# Fitting a minibinder to an iron-only hydrogenase system regulator

An arginine, long and positively charged, stands on a helix beside a set of strands rich in nonpolar side chains. It belongs to our target, a bacterial iron-only hydrogenase system regulator.

Target sequence: MDTRIALIGIVLSSNDSVDELNHLLSQYREYIIGRMGLPYREKGISIISVAIDAPGDVISALSGKLGMLPGVSTKTIYAKTPEMPAEKTLTETHKTAPKNAQENTSEKEVGTHL

Starting minibinder, 87 residues: GKEELKEFVNEILEAIEKGYTIDVQNDYYPEEGTLDITFTRVDKKGNEKESKLHIDSVELIDKYLEEFPKIQKKWQKAIEELEEENQ

Predicted starting complex, target first:
């Protein structure tokens, strides 16, 4: 399944949901490629940026669950919107069998290369 | 110390440049006047490394908090470039 890269901006307007927010992020840990938190003490809020590399429905699920937490607002920005999951189909020098989605054999027969 | 903070920030910037998976946690304790920074990164091979820095100087804490938004902006730009490069 093709994946996408997105940035989820998270604003906490209180500390009431911090534990649940961290728990939720932990459940998606395998997809998270980075996060940085910044306390904004003057306004009693926290701003967290999370970078995620996952299938689009996974990104939507995490973003939606975060946005349902009390005192939590989210905004998701996708880094780029390619056409379709099958777009990167050129199988020339790069080989890696783009996402044509008929089989998933583009890798294994090469298990002995670099 | 001041040199330790500079080196710590440089490690974060290098990890951003190398495209590592990173996690930066800033724990500020205003009543004690201390800041604990935890920086975790995973390289392209999956090796994880963690670095920690404890700061108990108000001057250094203020300097770091002033710098951190610039680091965050560099990181976000690097993430955006990953997708463009894939185009």
């Amino acid at each position: 399944m093709d994946t996408r890269i997105a940035l989820i901006g998270i604003v906490l307007s209180s500390n009431d949901s911090v534990d649940e927010l961290n728990h939720l992020l932990s459940q998606y840990r395998e997809y998270i490629i980075g996060r940085m938190g910044l306390p904004y003490r003057e306004k009693g809020i926290s701003i967290i940026s999370v970078a995620i590399d996952a299938p689009g429905d996974v990104i939507s699920a995490l973003s939606g669950k975060l946005g349902m937490l009390p005192g939590v607002s989210t905004k998701t920005i996708y880094a780029k919107t390619p056409e379709m999951p099958a777009e990167k189909t050129l199988t020339e020098t790069h080989k890696t069998a783009p996402k044509n989605a008929q089989e998933n054999t583009s890798e294994k027969e090469v298990g002995t290369h670099l | 110390g001041k040199e330790e903070l500079k080196e710590f920030v440089n490690e974060i910037l290098e990890a951003i440049e190398k495209g590592y998976t990173i996690d930066v946690q800033n724990d500020y304790y205003p009543e004690e006047g201390t800041l604990d920074i935890t920086f975790t990164r995973v390289d392209k091979k999956g090796n994880e490394k963690e670095s920690k820095l404890h700061i108990d100087s108000v001057e250094l804490i203020d300097k770091y908090l002033e710098e951190f938004p610039k680091i965050q902006k560099k990181w976000q730009k690097a993430i955006e470039e990953l997708e463009e490069e894939n185009q």

Every structure and every change in binding described here is computed, with nothing measured at the bench. Each round makes one or two swaps in the template, the best binder so far.

## The binder's first strand and second helix

Do Thr21Ser, in the first strand, and Glu83Gly, in the second helix, make the binder stick better? The starting design has no reliable placement on the target, so neither old residue has contacts to report. No, predicted binding gets worse, and the swaps are dropped. The variant is also unplaced, leaving no contacts to explain the result.

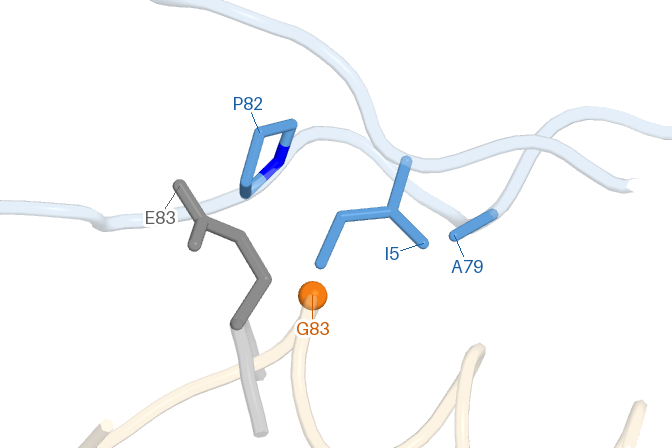
Glu83Gly near target Ile5, Ala79 and Pro82, with the old binder laid onto the new pose, the old side chain gray, the new one orange and target residues blue. The close-ups each come from a single predicted structure, whose polar contacts are dashed; a bond that most other predictions lack is treated as absent in the text.

What does Leu65Glu, at a second-helix position with no dependable contacts, do to affinity? It raises predicted affinity, and this becomes the template. The binder now takes a definite position, with its Glu65 lying against target Pro39 and Arg41 and forming a salt bridge to the arginine. Pairing opposite charges probably helps locate the helix.

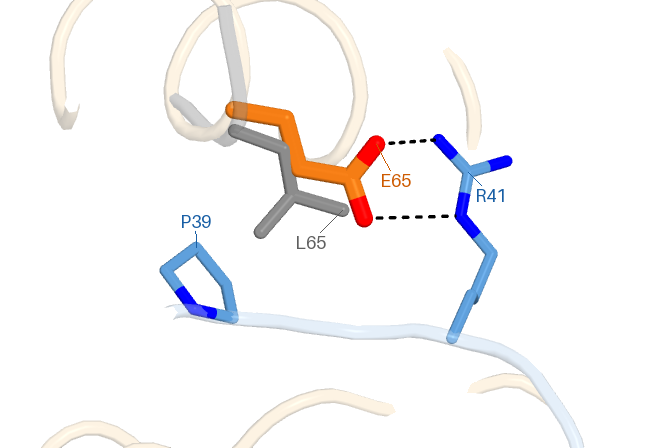
Leu65Glu beside target Pro39 and Arg41, with the old binder laid onto the new pose.

How does affinity change with Glu80Leu, which replaces a glutamate resting on target Ala79? Predicted affinity falls sharply, and the template stays. The binder can no longer be placed with confidence, so contacts offer no explanation.

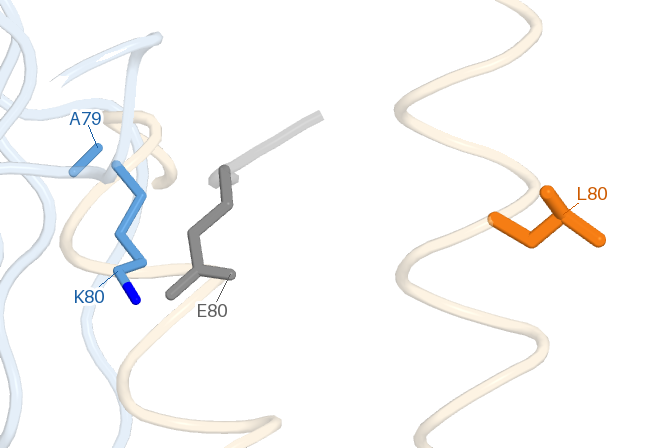
Glu80Leu near target Ala79 and Lys80, with the variant laid onto the earlier pose.

Binder Asn26 hydrogen-bonds to the backbone of target Gly37 and touches Pro39, while binder Asp62 forms a salt bridge with target Arg41. Do Asn26Trp and Asp62Gln compromise recognition? Yes, predicted recognition suffers, and neither is kept. The placement becomes uncertain, perhaps through the lost charge, the bulk of tryptophan, or both.

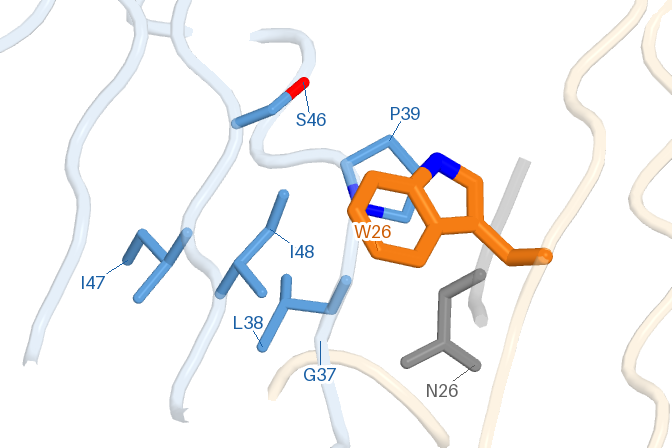
Asn26Trp among target Gly37, Leu38, Pro39 and Ser46.

Binder Val24 pairs its backbone with target Arg35 and Gly37 and touches Met36, while binder Tyr28 leans on target Arg41. What is the outcome of Val24Ile with Tyr28Leu? A reduction in predicted binding, so the template stands. No trustworthy arrangement emerges. Isoleucine may crowd the paired strands, or leucine may be a poorer surface for the arginine than a flat ring.

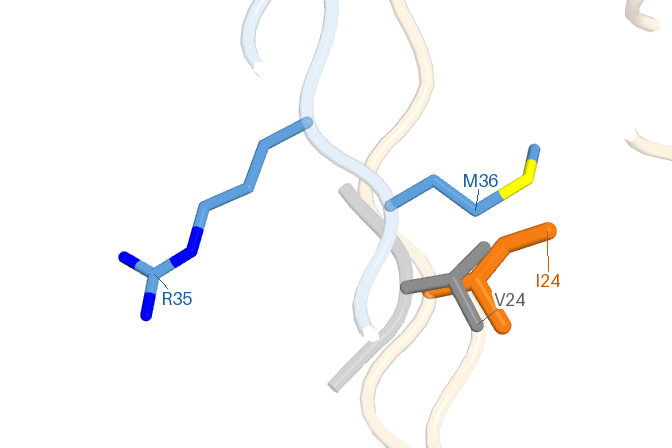
Val24Ile beside target Arg35 and Met36.

Binder Asp23 touches target Arg35, and binder Phe68 covers the target stretch from Met36 to Pro39. Do Asp23Trp and Phe68Leu give a better grip? No, modelled binding weakens, and both are discarded. The binder again lacks a settled position. Removing an acid beside an arginine could be responsible, as could shrinking a broad nonpolar contact.

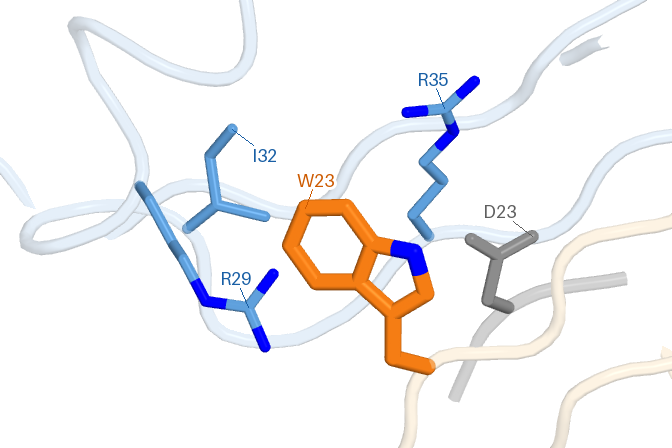
Asp23Trp near target Arg29, Ile32 and Arg35.

Binder Thr21 rests on target Ile33, and binder Asn26 meets target Gly37 and Pro39. What do Thr21Trp and Asn26Tyr do to affinity? They raise it in the prediction, and both enter the template.

The binder shifts position. Its Trp21 hydrogen-bonds to the backbone of target Ile32 and Ile33 and reaches Thr96 through Pro98. Its Tyr26 lies along target Gly37, Leu38 and Pro39, hydrogen-bonds to Ser46, and uses its backbone to bond with His113 and Leu114 in the target's tail. A ring tipped with a hydroxyl seems to suit this partly polar patch, though this round cannot divide the credit between the swaps.

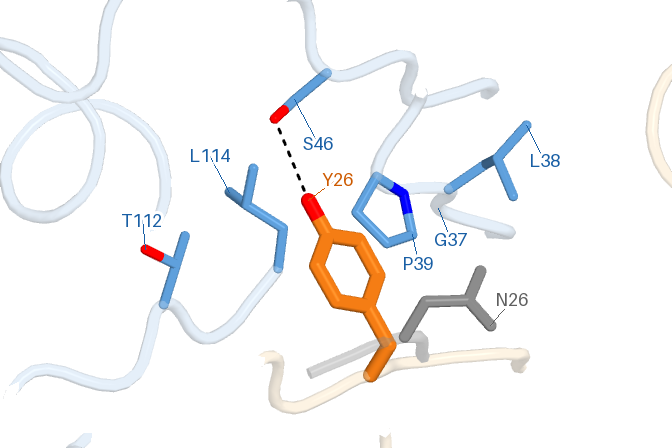
Asn26Tyr among target Gly37, Leu38, Pro39, Ser46 and Leu114, with the old binder laid onto the new pose.

## The helix across the target's sheet

Binder Pro69 has no lasting target contact, and binder Gln72 hydrogen-bonds to target Ser49. How does affinity respond to Pro69Leu and Gln72Met? Predicted affinity rises, and both are carried forward. Binder Leu69 meets target Leu38, and binder Met72 settles against target Met36 and Leu38. Covering these oily side chains probably helps, and so may removing a proline, which interrupts a helix's backbone hydrogen bonds.

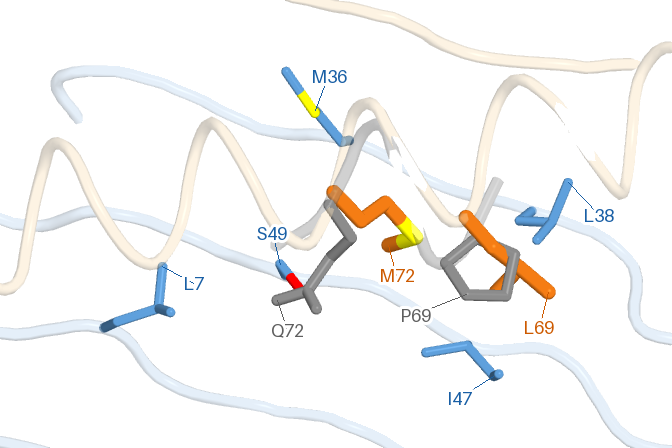
Gln72Met and Pro69Leu with target Met36, Leu38, Ile47 and Ser49.

Binder Val58 only grazes target Arg41, and binder Glu80 now just brushes target Ile77. Do Val58Glu and Glu80Leu compromise recognition? No, predicted recognition improves, and the pair joins the template.

Binder Glu58 forms a salt bridge with target Arg41, while binder Leu80 nestles against target Leu7, Ile77 and Ala79. Glu80Leu alone fares badly on an earlier template, so either the intervening changes give the leucine a suitable seat or Val58Glu outweighs its cost. A swap has to be judged in its setting.

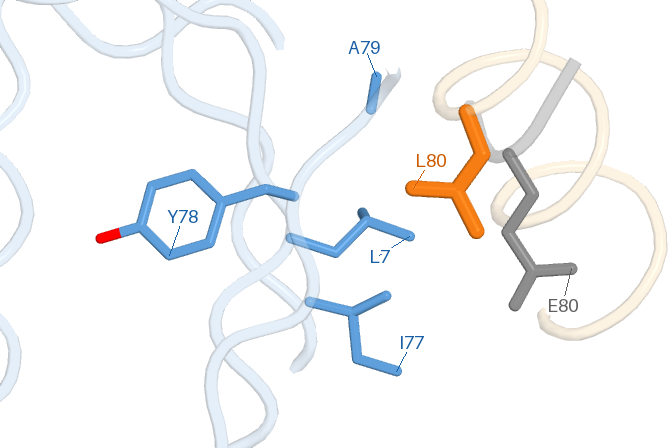
Glu80Leu beside target Leu7, Ile77, Tyr78 and Ala79.

## The binder's strands and the far end of the helix

Binder Trp21 bonds to the backbone of target Ile32 and touches Ile33 and Thr96. What comes of Trp21Ser? No meaningful shift in predicted binding, so the template keeps tryptophan. Serine scarcely reaches target Ile33, which suggests that the large ring's contacts add little and that Asn26Tyr may be the more useful half of the earlier pair.

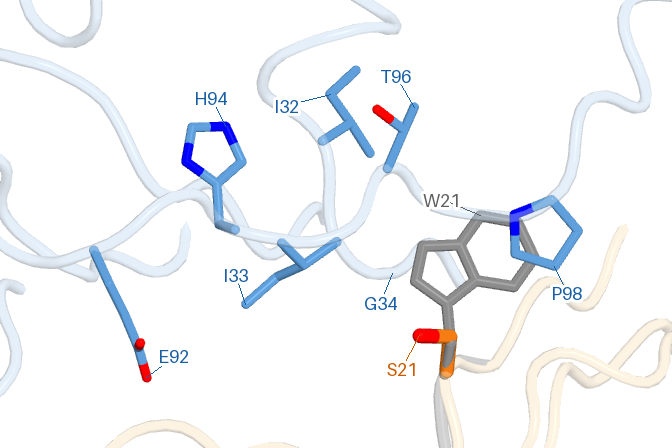
Trp21Ser near target Ile32, Ile33 and Thr96.

Binder Tyr26 touches target Gly37 through Pro39, Ser46 and Leu114, whereas binder Ser57 sits in a loop without a regular target partner. Do Tyr26Ala and Ser57Asp make the binder hold tighter? No, predicted binding is far worse, and both are set aside. Binder Ala26 keeps only the backbone bond to target Leu114, and binder Asp57 finds no steady partner. The missing ring is the likelier cause.

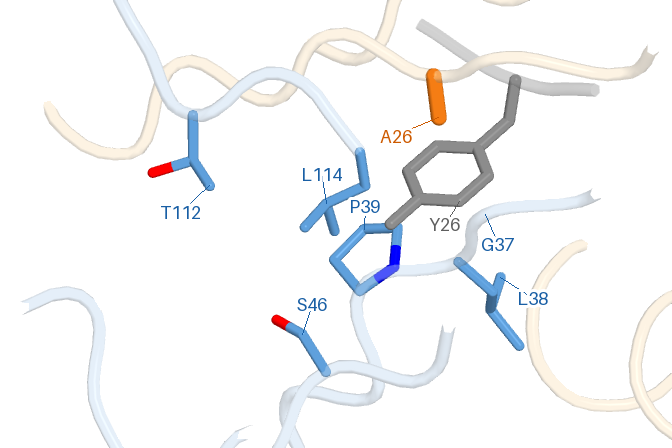
Tyr26Ala among target Gly37, Leu38, Pro39, Ser46 and Leu114.

Binder Leu35, in the second strand, rests on target Pro39, and binder Glu83 on target Lys80. What do Leu35Asp and Glu83Tyr do to affinity? They lower computed affinity greatly, and the template is unchanged.

The new contacts look attractive: binder Asp35 forms a salt bridge with target Arg41, and binder Tyr83 spreads over target Ile5 and Ala79 through Pro82. However, binder Gln25 and Tyr26 lose some of their packing. Replacing a nonpolar contact with another acid near an already well-paired arginine may cost more than it returns, but neither swap is tested alone.

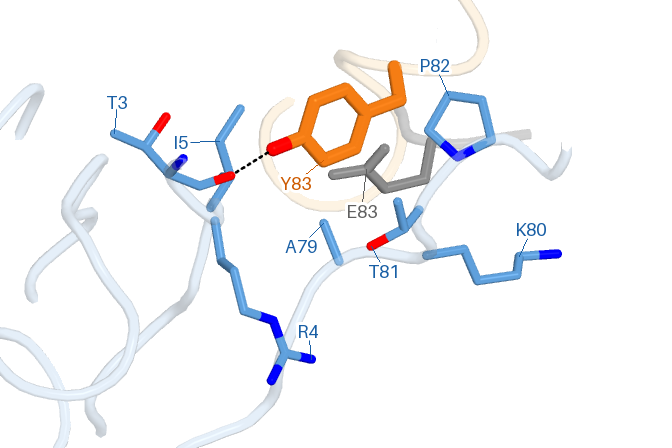
Glu83Tyr with target Ile5, Ala79, Lys80, Thr81 and Pro82.

How does affinity change with Tyr26Ala alone, at the ring that lies along target Gly37 through Pro39 and bonds to Ser46? Predicted affinity falls steeply, and tyrosine stays. The backbone bond to target Leu114 survives, but the side-chain contacts vanish. This swap is enough for a large loss without Ser57Asp, presumably because a methyl group can neither cover the patch nor hydrogen-bond.

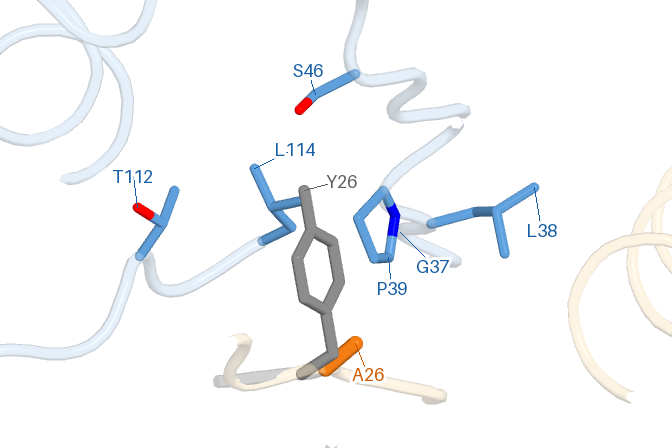
Tyr26Ala beside target Gly37, Leu38, Pro39, Ser46 and Leu114.

Binder Glu50, in the third strand, has no persistent target contact, and binder Glu83 touches target Lys80. Do Glu50Asp and Glu83Leu impair recognition? Yes, modelled recognition declines, and neither is adopted. Binder Leu83 reaches target Ile5, Thr81 and Pro82, but binder Leu82 loses target Ile5, and binder Glu65 loses its packing against target Arg41. The new leucine may merely displace its neighbor, and aspartate generally suits strands less well than glutamate.

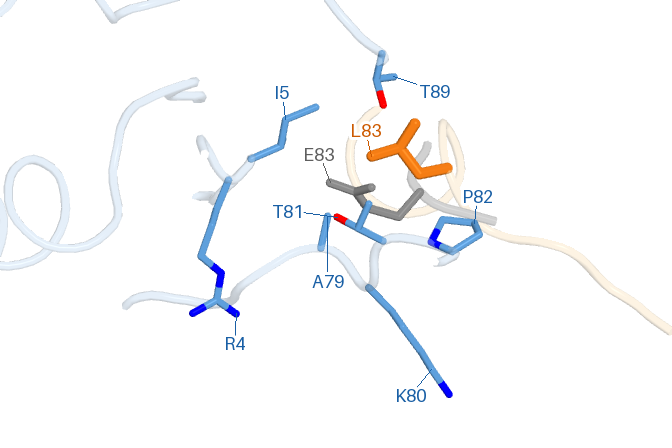
Glu83Leu near target Ile5, Lys80, Thr81 and Pro82.

What is the outcome of Leu82Phe and Glu83Lys, where the old residues touch target Ile5 and Lys80 respectively? No meaningful change in expected binding, and the template stands. Binder Phe82 still meets target Ile5, while binder Lys83 has no stable contact. Tolerance of a charge reversal suggests that the glutamate contributes little.

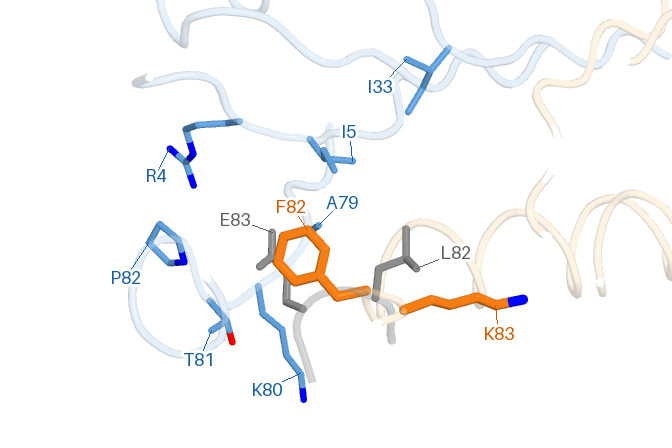
Leu82Phe and Glu83Lys with target Arg4, Ile5 and Lys80.

## The strand edge and the target's tail

Binder Gln25 touches target Arg35, His113 and Leu114 and hydrogen-bonds to the histidine, while binder Leu35 sits on target Pro39. Do Gln25Tyr and Leu35Tyr make the binder stick better? No, predicted binding is much weaker, and both are dropped.

Binder Tyr25 still touches the target's tail but lacks the hydrogen bond, and binder Tyr35 meets target Pro39 and Arg41. The binder moves, its Asp27 losing target His113 and its Tyr28 losing target Arg41. One or both rings may be too bulky for the previous fit.

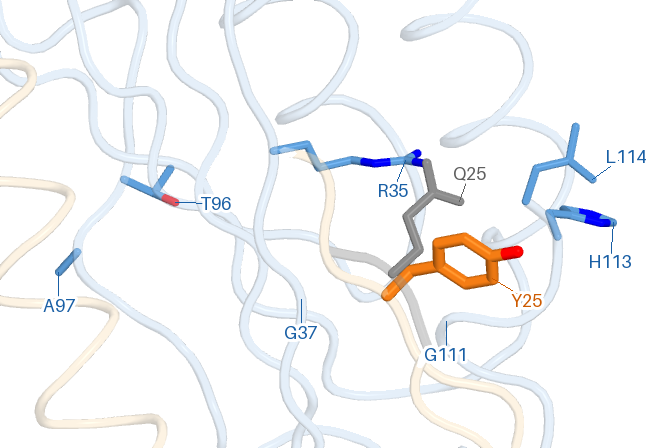
Gln25Tyr among target Arg35, His113 and Leu114.

Binder Trp21 contacts target Ile32, Ile33 and Thr96, and binder Tyr26 spans the target patch around Leu38 and Ser46. What do Trp21Ile and Tyr26Ala do to affinity? They lower predicted affinity, and the template is retained. Binder Ile21 touches target Ile33 and Lys95, while binder Ala26 touches target Leu38 and keeps its backbone bond to Leu114. Losing tyrosine probably drives the decline. It is milder than with Tyr26Ala alone, so isoleucine may compensate in part, though the contacts do not make clear how.

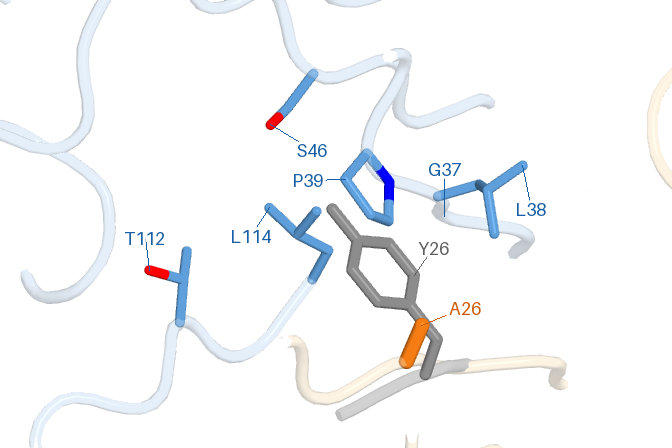
Tyr26Ala with target Gly37, Leu38, Pro39, Ser46 and Leu114.

## The whole interface

The best design carries Thr21Trp, Asn26Tyr, Val58Glu, Leu65Glu, Pro69Leu, Gln72Met and Glu80Leu. It is predicted to bind far better than the starting design, with a confidently modelled interface.

Its sequence: GKEELKEFVNEILEAIEKGYWIDVQYDYYPEEGTLDITFTRVDKKGNEKESKLHIDSEELIDKYEEEFLKIMKKWQKAILELEEENQ

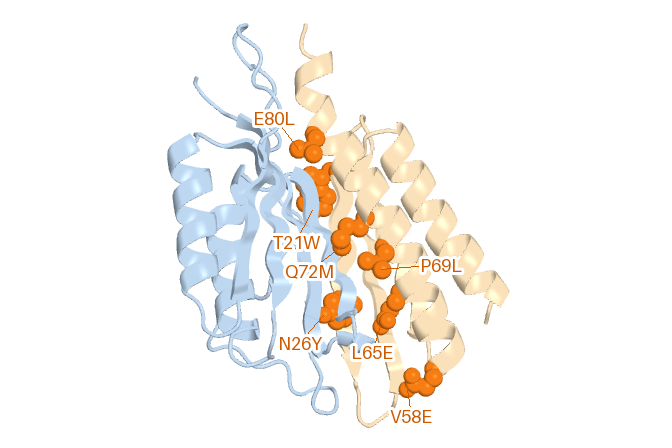
The whole final complex, with the target pale blue, the binder pale orange and side chains that differ from the start as orange spheres.

The predictions favor a binder strand that pairs with the target's strand, through the backbones of binder Ile22 and Val24 and target Arg35 and Gly37. The best-supported side chain is binder Tyr26, which covers target Gly37 through Pro39 and hydrogen-bonds to Ser46. On either side of it, polar binder Gln25 and Asp27 bond to target His113.

Along the second helix, the predictions favor acids at binder positions 58, 62 and 65, around target Arg41, followed by a nonpolar face. Binder Phe68, Leu69, Met72 and Trp75 cover the area of target Met36 and Leu38, and binder Ile79 and Leu80 reach target Leu7, although that binder leucine is favored only in the later template, alongside Val58Glu.

Binder position 21 tolerates serine, and positions 82 and 83 tolerate phenylalanine and lysine together. The clearest thing to avoid is cutting binder Tyr26 down to alanine. Paired swaps also argue, less directly, against an acid or a large ring at binder position 35, tyrosine at 25, and chasing extra contacts at 83 while those at the center of the interface slip away.